Mutations in a minibinder against a carrier domain-containing protein

The target is a carrier domain-containing protein from Candidatus Gottesmanbacteria.

Target sequence: MDNYKAVKKILSDKFGVSDENITPEADLTGDLNLANLEINDLMALIAREFKLTFSDTDTISPQTVNDLLDIIEEFGEGI

Starting binder: SEAEREVEEVKEEIREIVERAENENLSVEELKELREEVLEIAERLQARLKRMLKESDDPEEKAEIREAHRDFTRFLRKAYRRIVKIIKEKENQ

Predicted structure:
Amino acid sequence: MDNYKAVKKILSDKFGVSDENITPEADLTGDLNLANLEINDLMALIAREFKLTFSDTDTISPQTVNDLLDIIEEFGEGI
Amino acid sequence: SEAEREVEEVKEEIREIVERAENENLSVEELKELREEVLEIAERLQARLKRMLKESDDPEEKAEIREAHRDFTRFLRKAYRRIVKIIKEKENQ
Repeated sequence: MDNYKAVKKILSDKFGVSDENITPEADLTGDLNLANLEINDLMALIAREFKLTFSDTDTISPQTVNDLLDIIEEFGEGI
Repeated sequence: SEAEREVEEVKEEIREIVERAENENLSVEELKELREEVLEIAERLQARLKRMLKESDDPEEKAEIREAHRDFTRFLRKAYRRIVKIIKEKENQ
């Protein structure tokens, strides 16, 4: 499964982010214009889509698209 | 680079905190204080890296700062979870 493609689809389909703005290095607030509340919603959607279990005390909020990919990898391995 | 050097210095400071949490048989309250100390240290470094990135005009330097930041946040998540795991284990004793 290509996590980057899945994250791009969530960002474009659910948050209206243009594909051309989505890069691994993109800052969620500065480059993609997501508000903090939208980032919270994004994390909930990612947890549901990737069947991850975490709470706000179990991890630190992502700042970039790469941070999202790293979180998916870290929690998805269950390790 | 300057960003990489700063990240490695802060990583070492955080490692010492995590080692204290793991080795010193601290109370839950003391462990929570260490957790918050890690977050405060991290917040200051992350703010500095973001400022460095914003002020840089050199694409190669920007790439180095971004990579240092990503490397730090991977490290930070692991360090944070190690302390949280200990807290949860003590709360279940």

All structures and changes in binding described here are computed predictions, not experimental observations.

1. K50F, R77K and R81E together make a much poorer predicted binder. In the starting design, binder Arg77 on helix 3 forms salt bridges with target Asp70 and Glu74, while binder Lys50 and Arg81 only graze the target. The candidate cannot be placed reliably. Losing positive charge beside an acidic surface is a plausible cause.

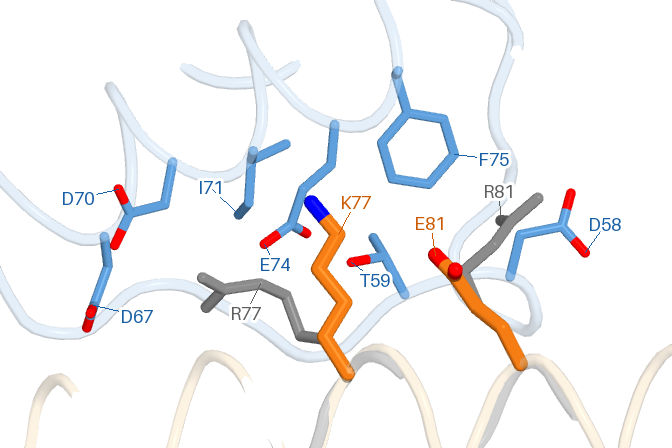
R77K and R81E overlaid on the starting pose near target Asp58, Asp70 and Glu74, with old side chains gray, new ones orange and target residues blue. Each close-up shows one of several predicted models, with close polar atoms joined by dashes; the text counts only contacts that most of the models share.

2. T73N brings a large predicted gain. On helix 3, asparagine keeps threonine's hydrogen bond to target Asp67 and also packs against it, while binder Arg77 gains a salt bridge to the same aspartate. The amide's longer reach may suit this spot. This candidate becomes the parent for further mutations.

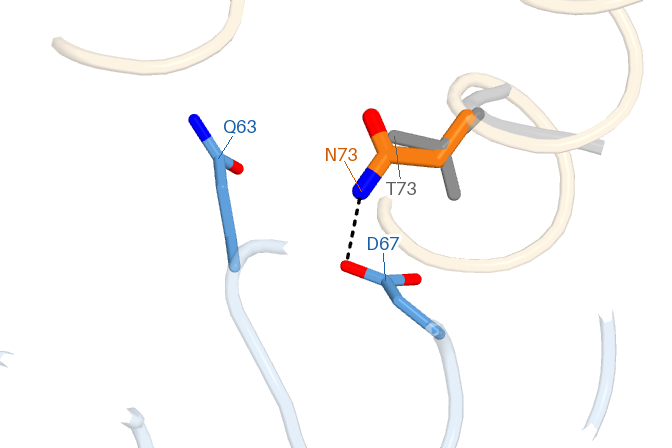
T73N beside target Gln63 and Asp67.

3. With H69F and R77K, predicted binding is sharply reduced. The parent's His69 hydrogen-bonds to target Gln63, and its Arg77 bridges target Asp67, Asp70 and Glu74. No dependable complex emerges. Phenylalanine cannot make that hydrogen bond, and lysine may span the acids less well than arginine, so either could be responsible.

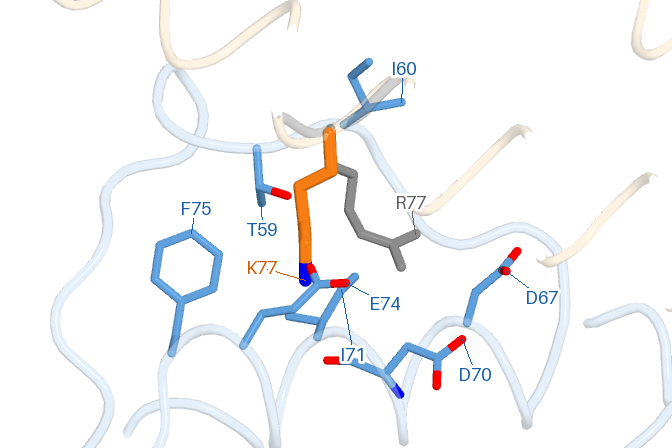
R77K overlaid on the parent's pose near target Asp67, Asp70 and Glu74.

4. The candidate with L45A, F72V and Y80N is predicted to bind better. Binder Tyr80 rests against target Thr59 and Ile60; asparagine keeps the Ile60 contact and hydrogen-bonds to the backbone of target Thr57 and Asp58. Binder Arg35 also engages target Thr57, while binder Leu76 eases off target Ile60. Binder positions 45 and 72 make no lasting contact before or after, but could contribute indirectly. All three mutations are carried forward.

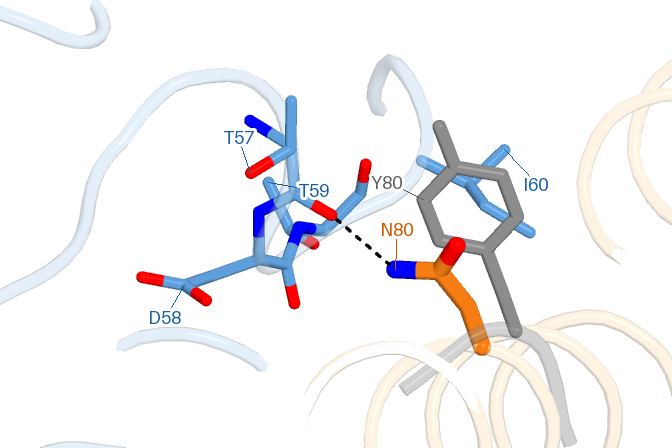
Y80N beside target Thr57, Asp58, Thr59 and Ile60.

5. K88R leaves predicted binding essentially unchanged. Near the end of helix 3, either side chain forms a salt bridge with target Asp58, so the two appear to do the same job. The parent keeps lysine.

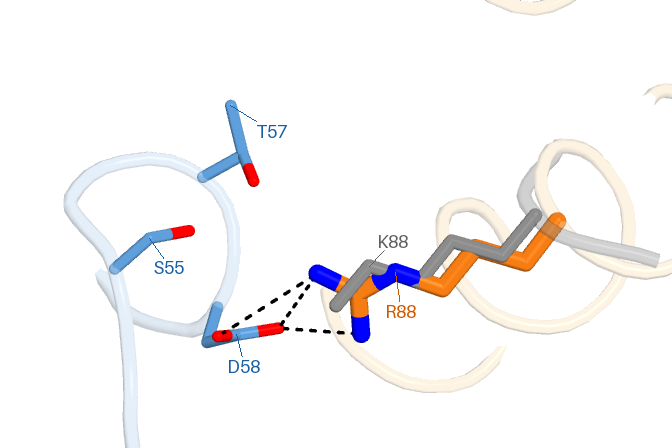
K88R beside target Ser55, Thr57 and Asp58.

6. L39A, R81K and V84L cause a large predicted loss. The parent's Leu39, on helix 2, touches target Ile60, its Arg81 now pairs with target Glu74 and lies against Phe75, and its Val84 is peripheral. The candidate's placement is uncertain, but shortening the leucine and arginine could remove useful packing.

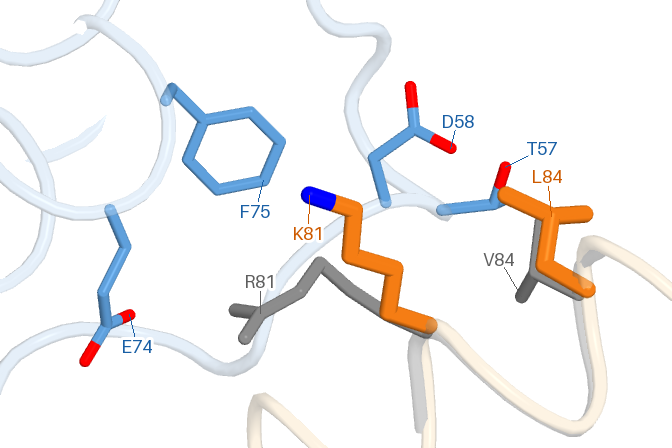
R81K and V84L overlaid on the parent's pose near target Thr57, Asp58, Glu74 and Phe75.

7. Combining R35M, L39M and K50Y gives a far poorer predicted binder. On the parent's helix 2, Arg35 hydrogen-bonds to the backbone of target Thr57, and binder Lys50 makes a salt bridge with target Asp27 and a hydrogen bond with Gln63. Removing both charges may matter, though there is no trustworthy structure to show it.

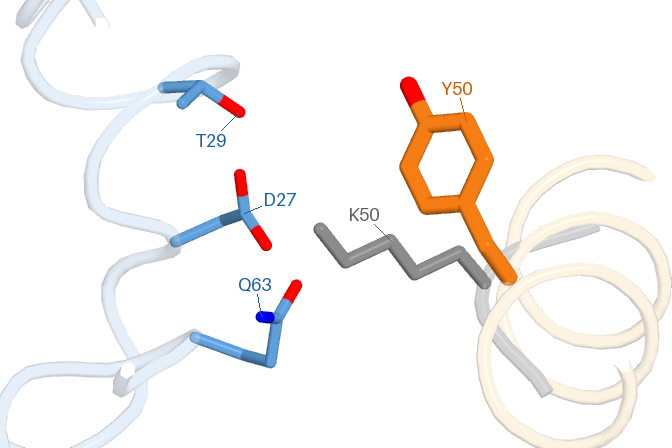
K50Y overlaid on the parent's pose near target Asp27, Thr29 and Gln63.

8. Predicted binding is greatly reduced by R74L and L76K. The first removes the binder arginine's salt bridge to target Asp70, and the second puts a charge where leucine brushes the nonpolar target Ile60. Both seem unfavorable, but the new contacts cannot be established.

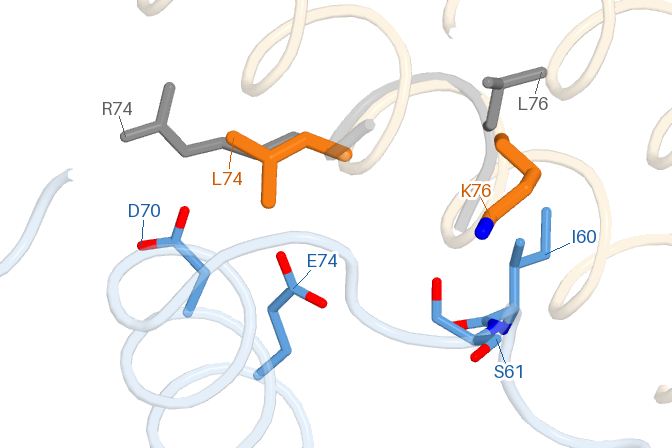
R74L and L76K overlaid on the parent's pose near target Ile60 and Asp70.

9. With N73Y and V84I, the candidate is predicted to bind much worse. Tyrosine trades the hydrogen bond to target Asp67 for one to the Ile60 backbone and spreads over target Ser61, Pro62 and Ile71, while isoleucine meets target Thr57. However, binder Arg77 loses its bridges to target Asp67 and Asp70, and binder Asn80 its bond to target Asp58. The added bulk seems to displace polar contacts worth more than the new packing.

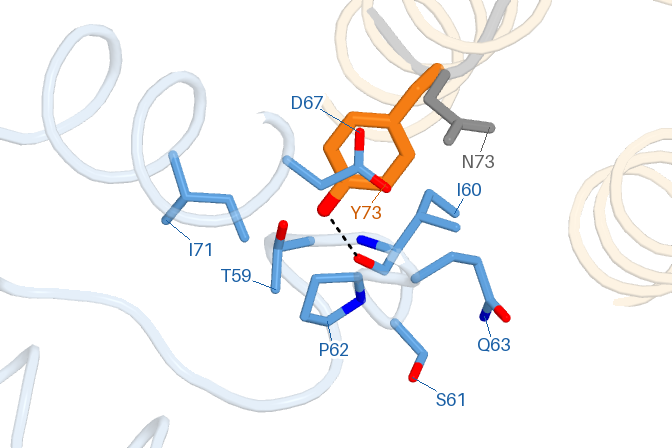
N73Y among target Ile60, Ser61, Pro62, Asp67 and Ile71.

10. K50E with V84I produces a large predicted loss. Glutamate replaces the lysine that pairs with target Asp27, so repulsion is a reasonable inference, although no binding arrangement is convincing. V84I, at the interface's edge, is shared with the previous candidate and may also contribute.

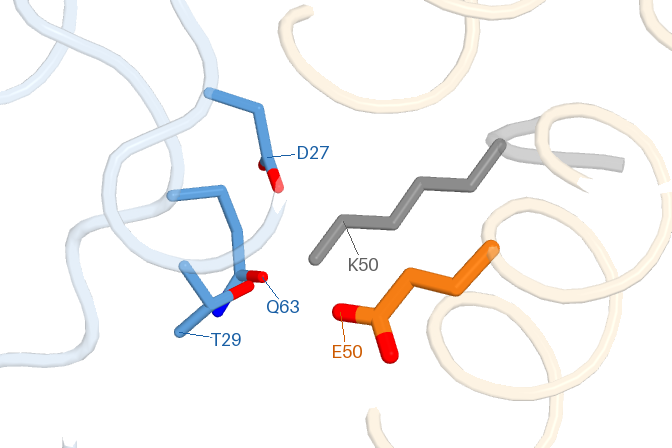
K50E near target Asp27, Thr29 and Gln63.

11. K50I, N80E and R81F yield a much poorer predicted binder. They remove the partners of target Asp27 and Glu74 and put an acid where asparagine bonds to the backbone at target Asp58. The complex is unresolved, but each mutation plausibly worsens the charge match.

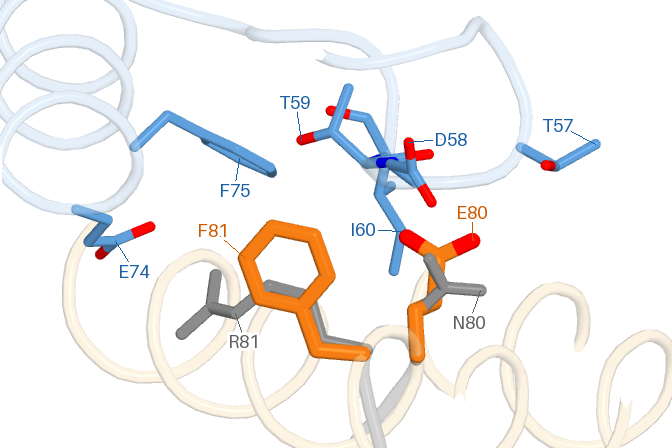
N80E and R81F overlaid on the parent's pose near target Thr57, Asp58, Glu74 and Phe75.

12. R35Y and K88Q reduce predicted binding. Tyrosine still touches target Thr57 but lacks arginine's backbone hydrogen bond, and glutamine gives up the salt bridge to target Asp58. Target Ile60 exchanges binder Leu39 for Ala42 and Arg77, and binder Gln46 bonds to target Gln63, apparently without making up the difference.

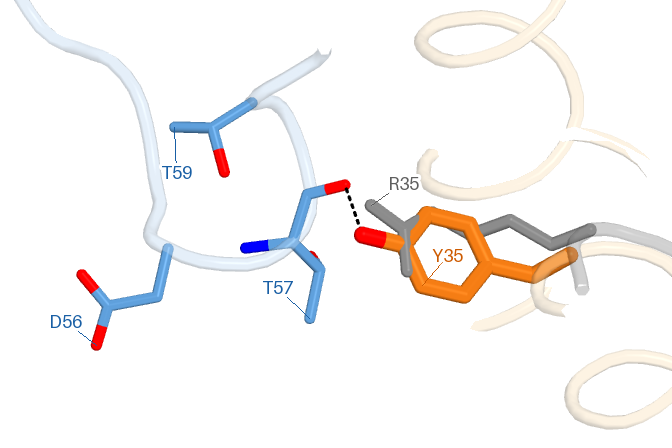
R35Y beside target Asp56, Thr57 and Thr59.

13. Q46N and K88R improve predicted binding. On helix 2, asparagine lies against target Gln63 as glutamine did, while arginine keeps the bridge to target Asp58 and adds a hydrogen bond to target Ser55. Binder Ala42 meets target Ile60, and binder Asn73 loses its hold on target Asp67. Since K88R alone is neutral, the gain presumably comes from Q46N or the combination. Both enter the parent.

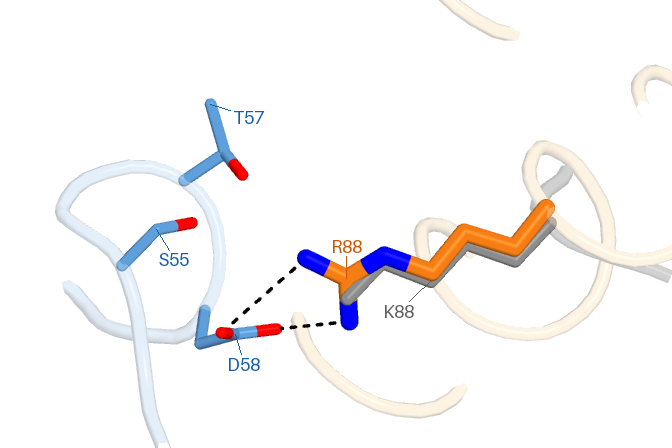
K88R with target Ser55, Thr57 and Asp58.

14. N80L is predicted to bind worse. Leucine preserves the packing against target Ile60, but its side chain cannot hydrogen-bond to the backbone of target Thr57 and Asp58. Binder Arg35 also loses its bond to target Thr57, and binder Arg77 its bridge to target Asp67. This single mutation suggests that the amide supports a wider polar network.

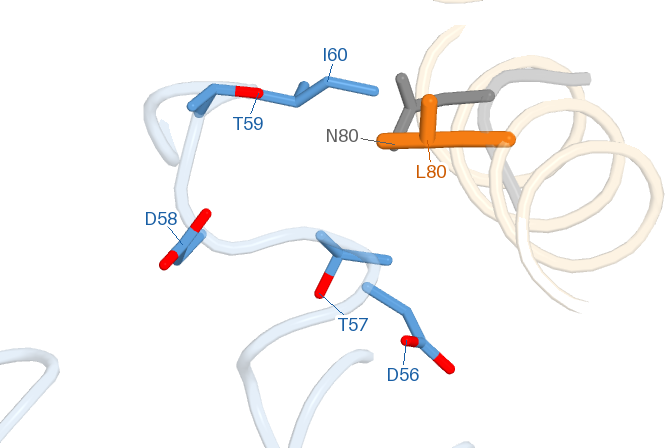
N80L beside target Thr57, Asp58 and Ile60.

15. N73T, N80H and R88L lead to a large predicted loss. Histidine lies against target Asp58, Thr59 and Ile60 without asparagine's backbone bonds, and leucine abandons target Ser55 and Asp58. Binder position 73 hardly reaches the target with either side chain, so the lost polar contacts around target Asp58 are the likelier explanation.

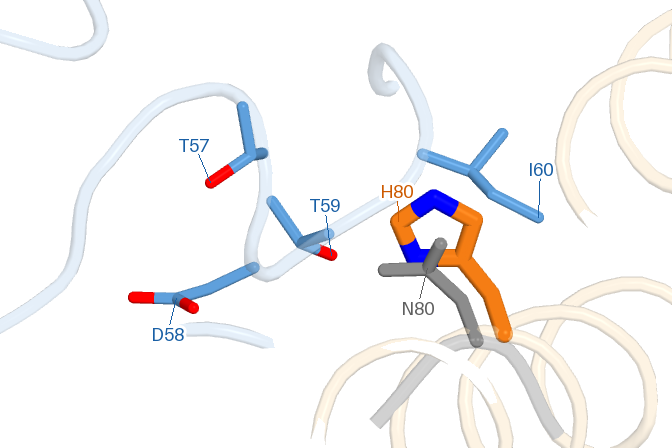
N80H beside target Thr57, Asp58, Thr59 and Ile60.

16. R77H alone makes a far poorer predicted binder. The parent's arginine bridges target Asp67, Asp70 and Glu74 and leans on target Ile71; with histidine, the binder finds no well-defined position. A shorter, mostly neutral side chain probably cannot serve this acidic cluster.

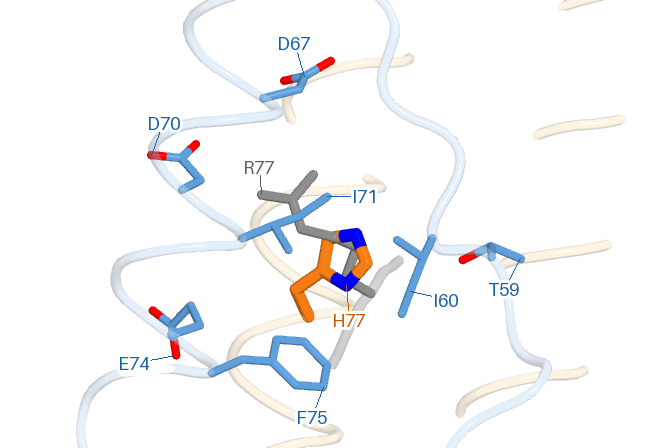
R77H near target Asp67, Asp70, Ile71 and Glu74.

17. With L39F, K50H and R81N, predicted binding falls steeply. The candidate lacks the basic partners of target Asp27 and Glu74 and carries a larger side chain where leucine meets target Ile60. Its modelled complex is too uncertain to distinguish lost charge from crowding.

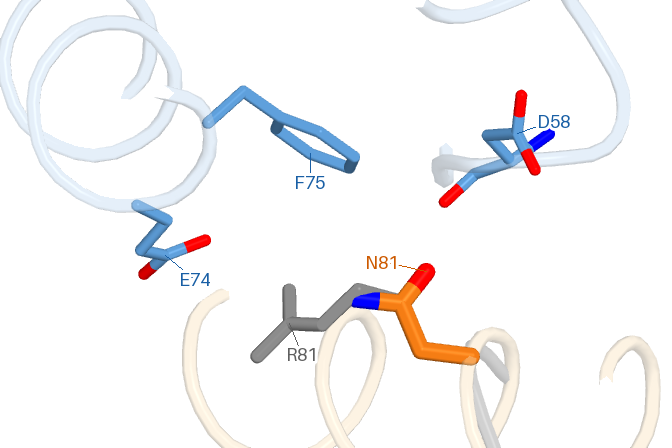
R81N overlaid on the parent's pose near target Asp58, Glu74 and Phe75.

18. The candidate carrying R35Q and R74Y is predicted to bind much worse. Glutamine retains the backbone hydrogen bond to target Thr57 but not the packing, and tyrosine exchanges a salt bridge with target Asp70 for packing against target Glu74. Neutral contacts appear to be poor substitutes for this pair of arginines.

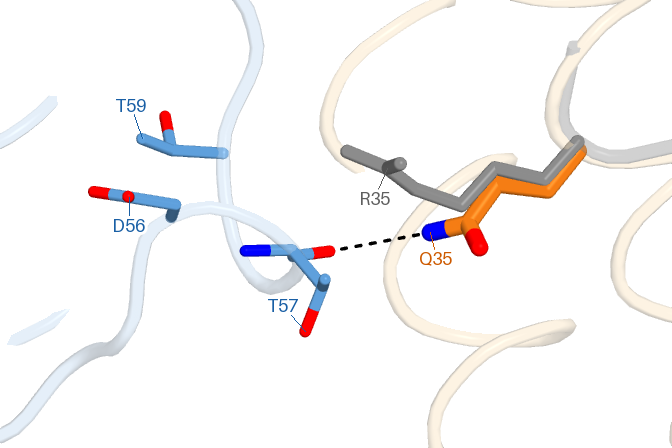
R35Q beside target Asp56, Thr57 and Thr59.

19. R77L and R81F bring a large predicted loss. The parent's arginines both pair with target Glu74 and touch target Ile71 and Phe75, respectively. Nonpolar replacements might preserve such packing but cannot form salt bridges, which may explain why no credible complex appears.

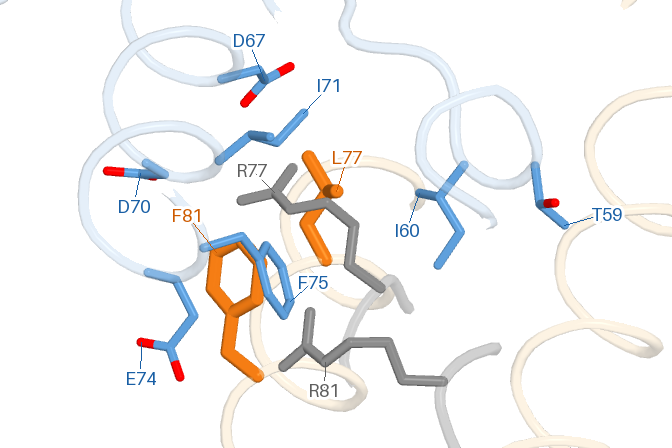
R77L and R81F near target Asp67, Asp70, Ile71, Glu74 and Phe75.

The best design is candidate 13, a much better predicted binder than the start, with a confidently modelled interface. It carries L45A, Q46N, F72V, T73N, Y80N and K88R.

Final binder: SEAEREVEEVKEEIREIVERAENENLSVEELKELREEVLEIAERANARLKRMLKESDDPEEKAEIREAHRDVNRFLRKANRRIVKIIREKENQ

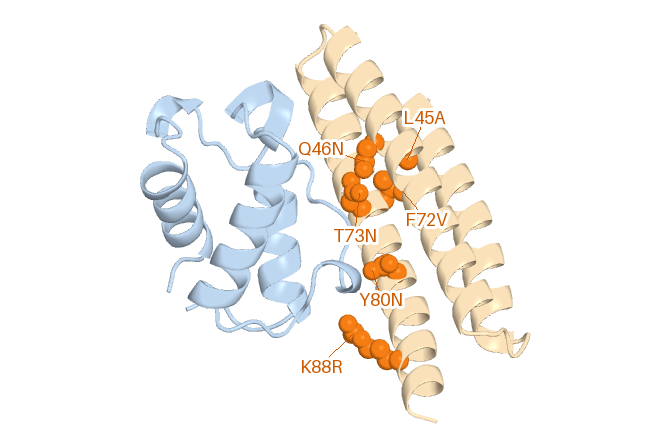
The whole final complex, with the target pale blue, the binder pale orange and side chains that differ from the start as orange spheres.

The predictions favor a positively charged face on helices 2 and 3. The clearest requirement is binder Arg77, facing target Asp67, Asp70 and Glu74. Around it, binder Arg70 and Arg74 pair with target Asp70, binder Arg81 with target Glu74, binder Lys50 with target Asp27, and a lysine or arginine at binder position 88 with target Asp58. Support for these comes from contacts and combined mutations, so their individual worth is less certain.

They also favor asparagine at binder position 80 and arginine at 35, both bonding to the target backbone around Thr57, with binder Leu39 and Ala42 covering target Ile60. Asparagine is preferred at binder position 73, although its direct contact fades in the final design, and at 46 when accompanied by Arg88. The changes to avoid are neutralizing or reversing the interface's positive charges, and trading hydrogen bonds or salt bridges for bulkier packing.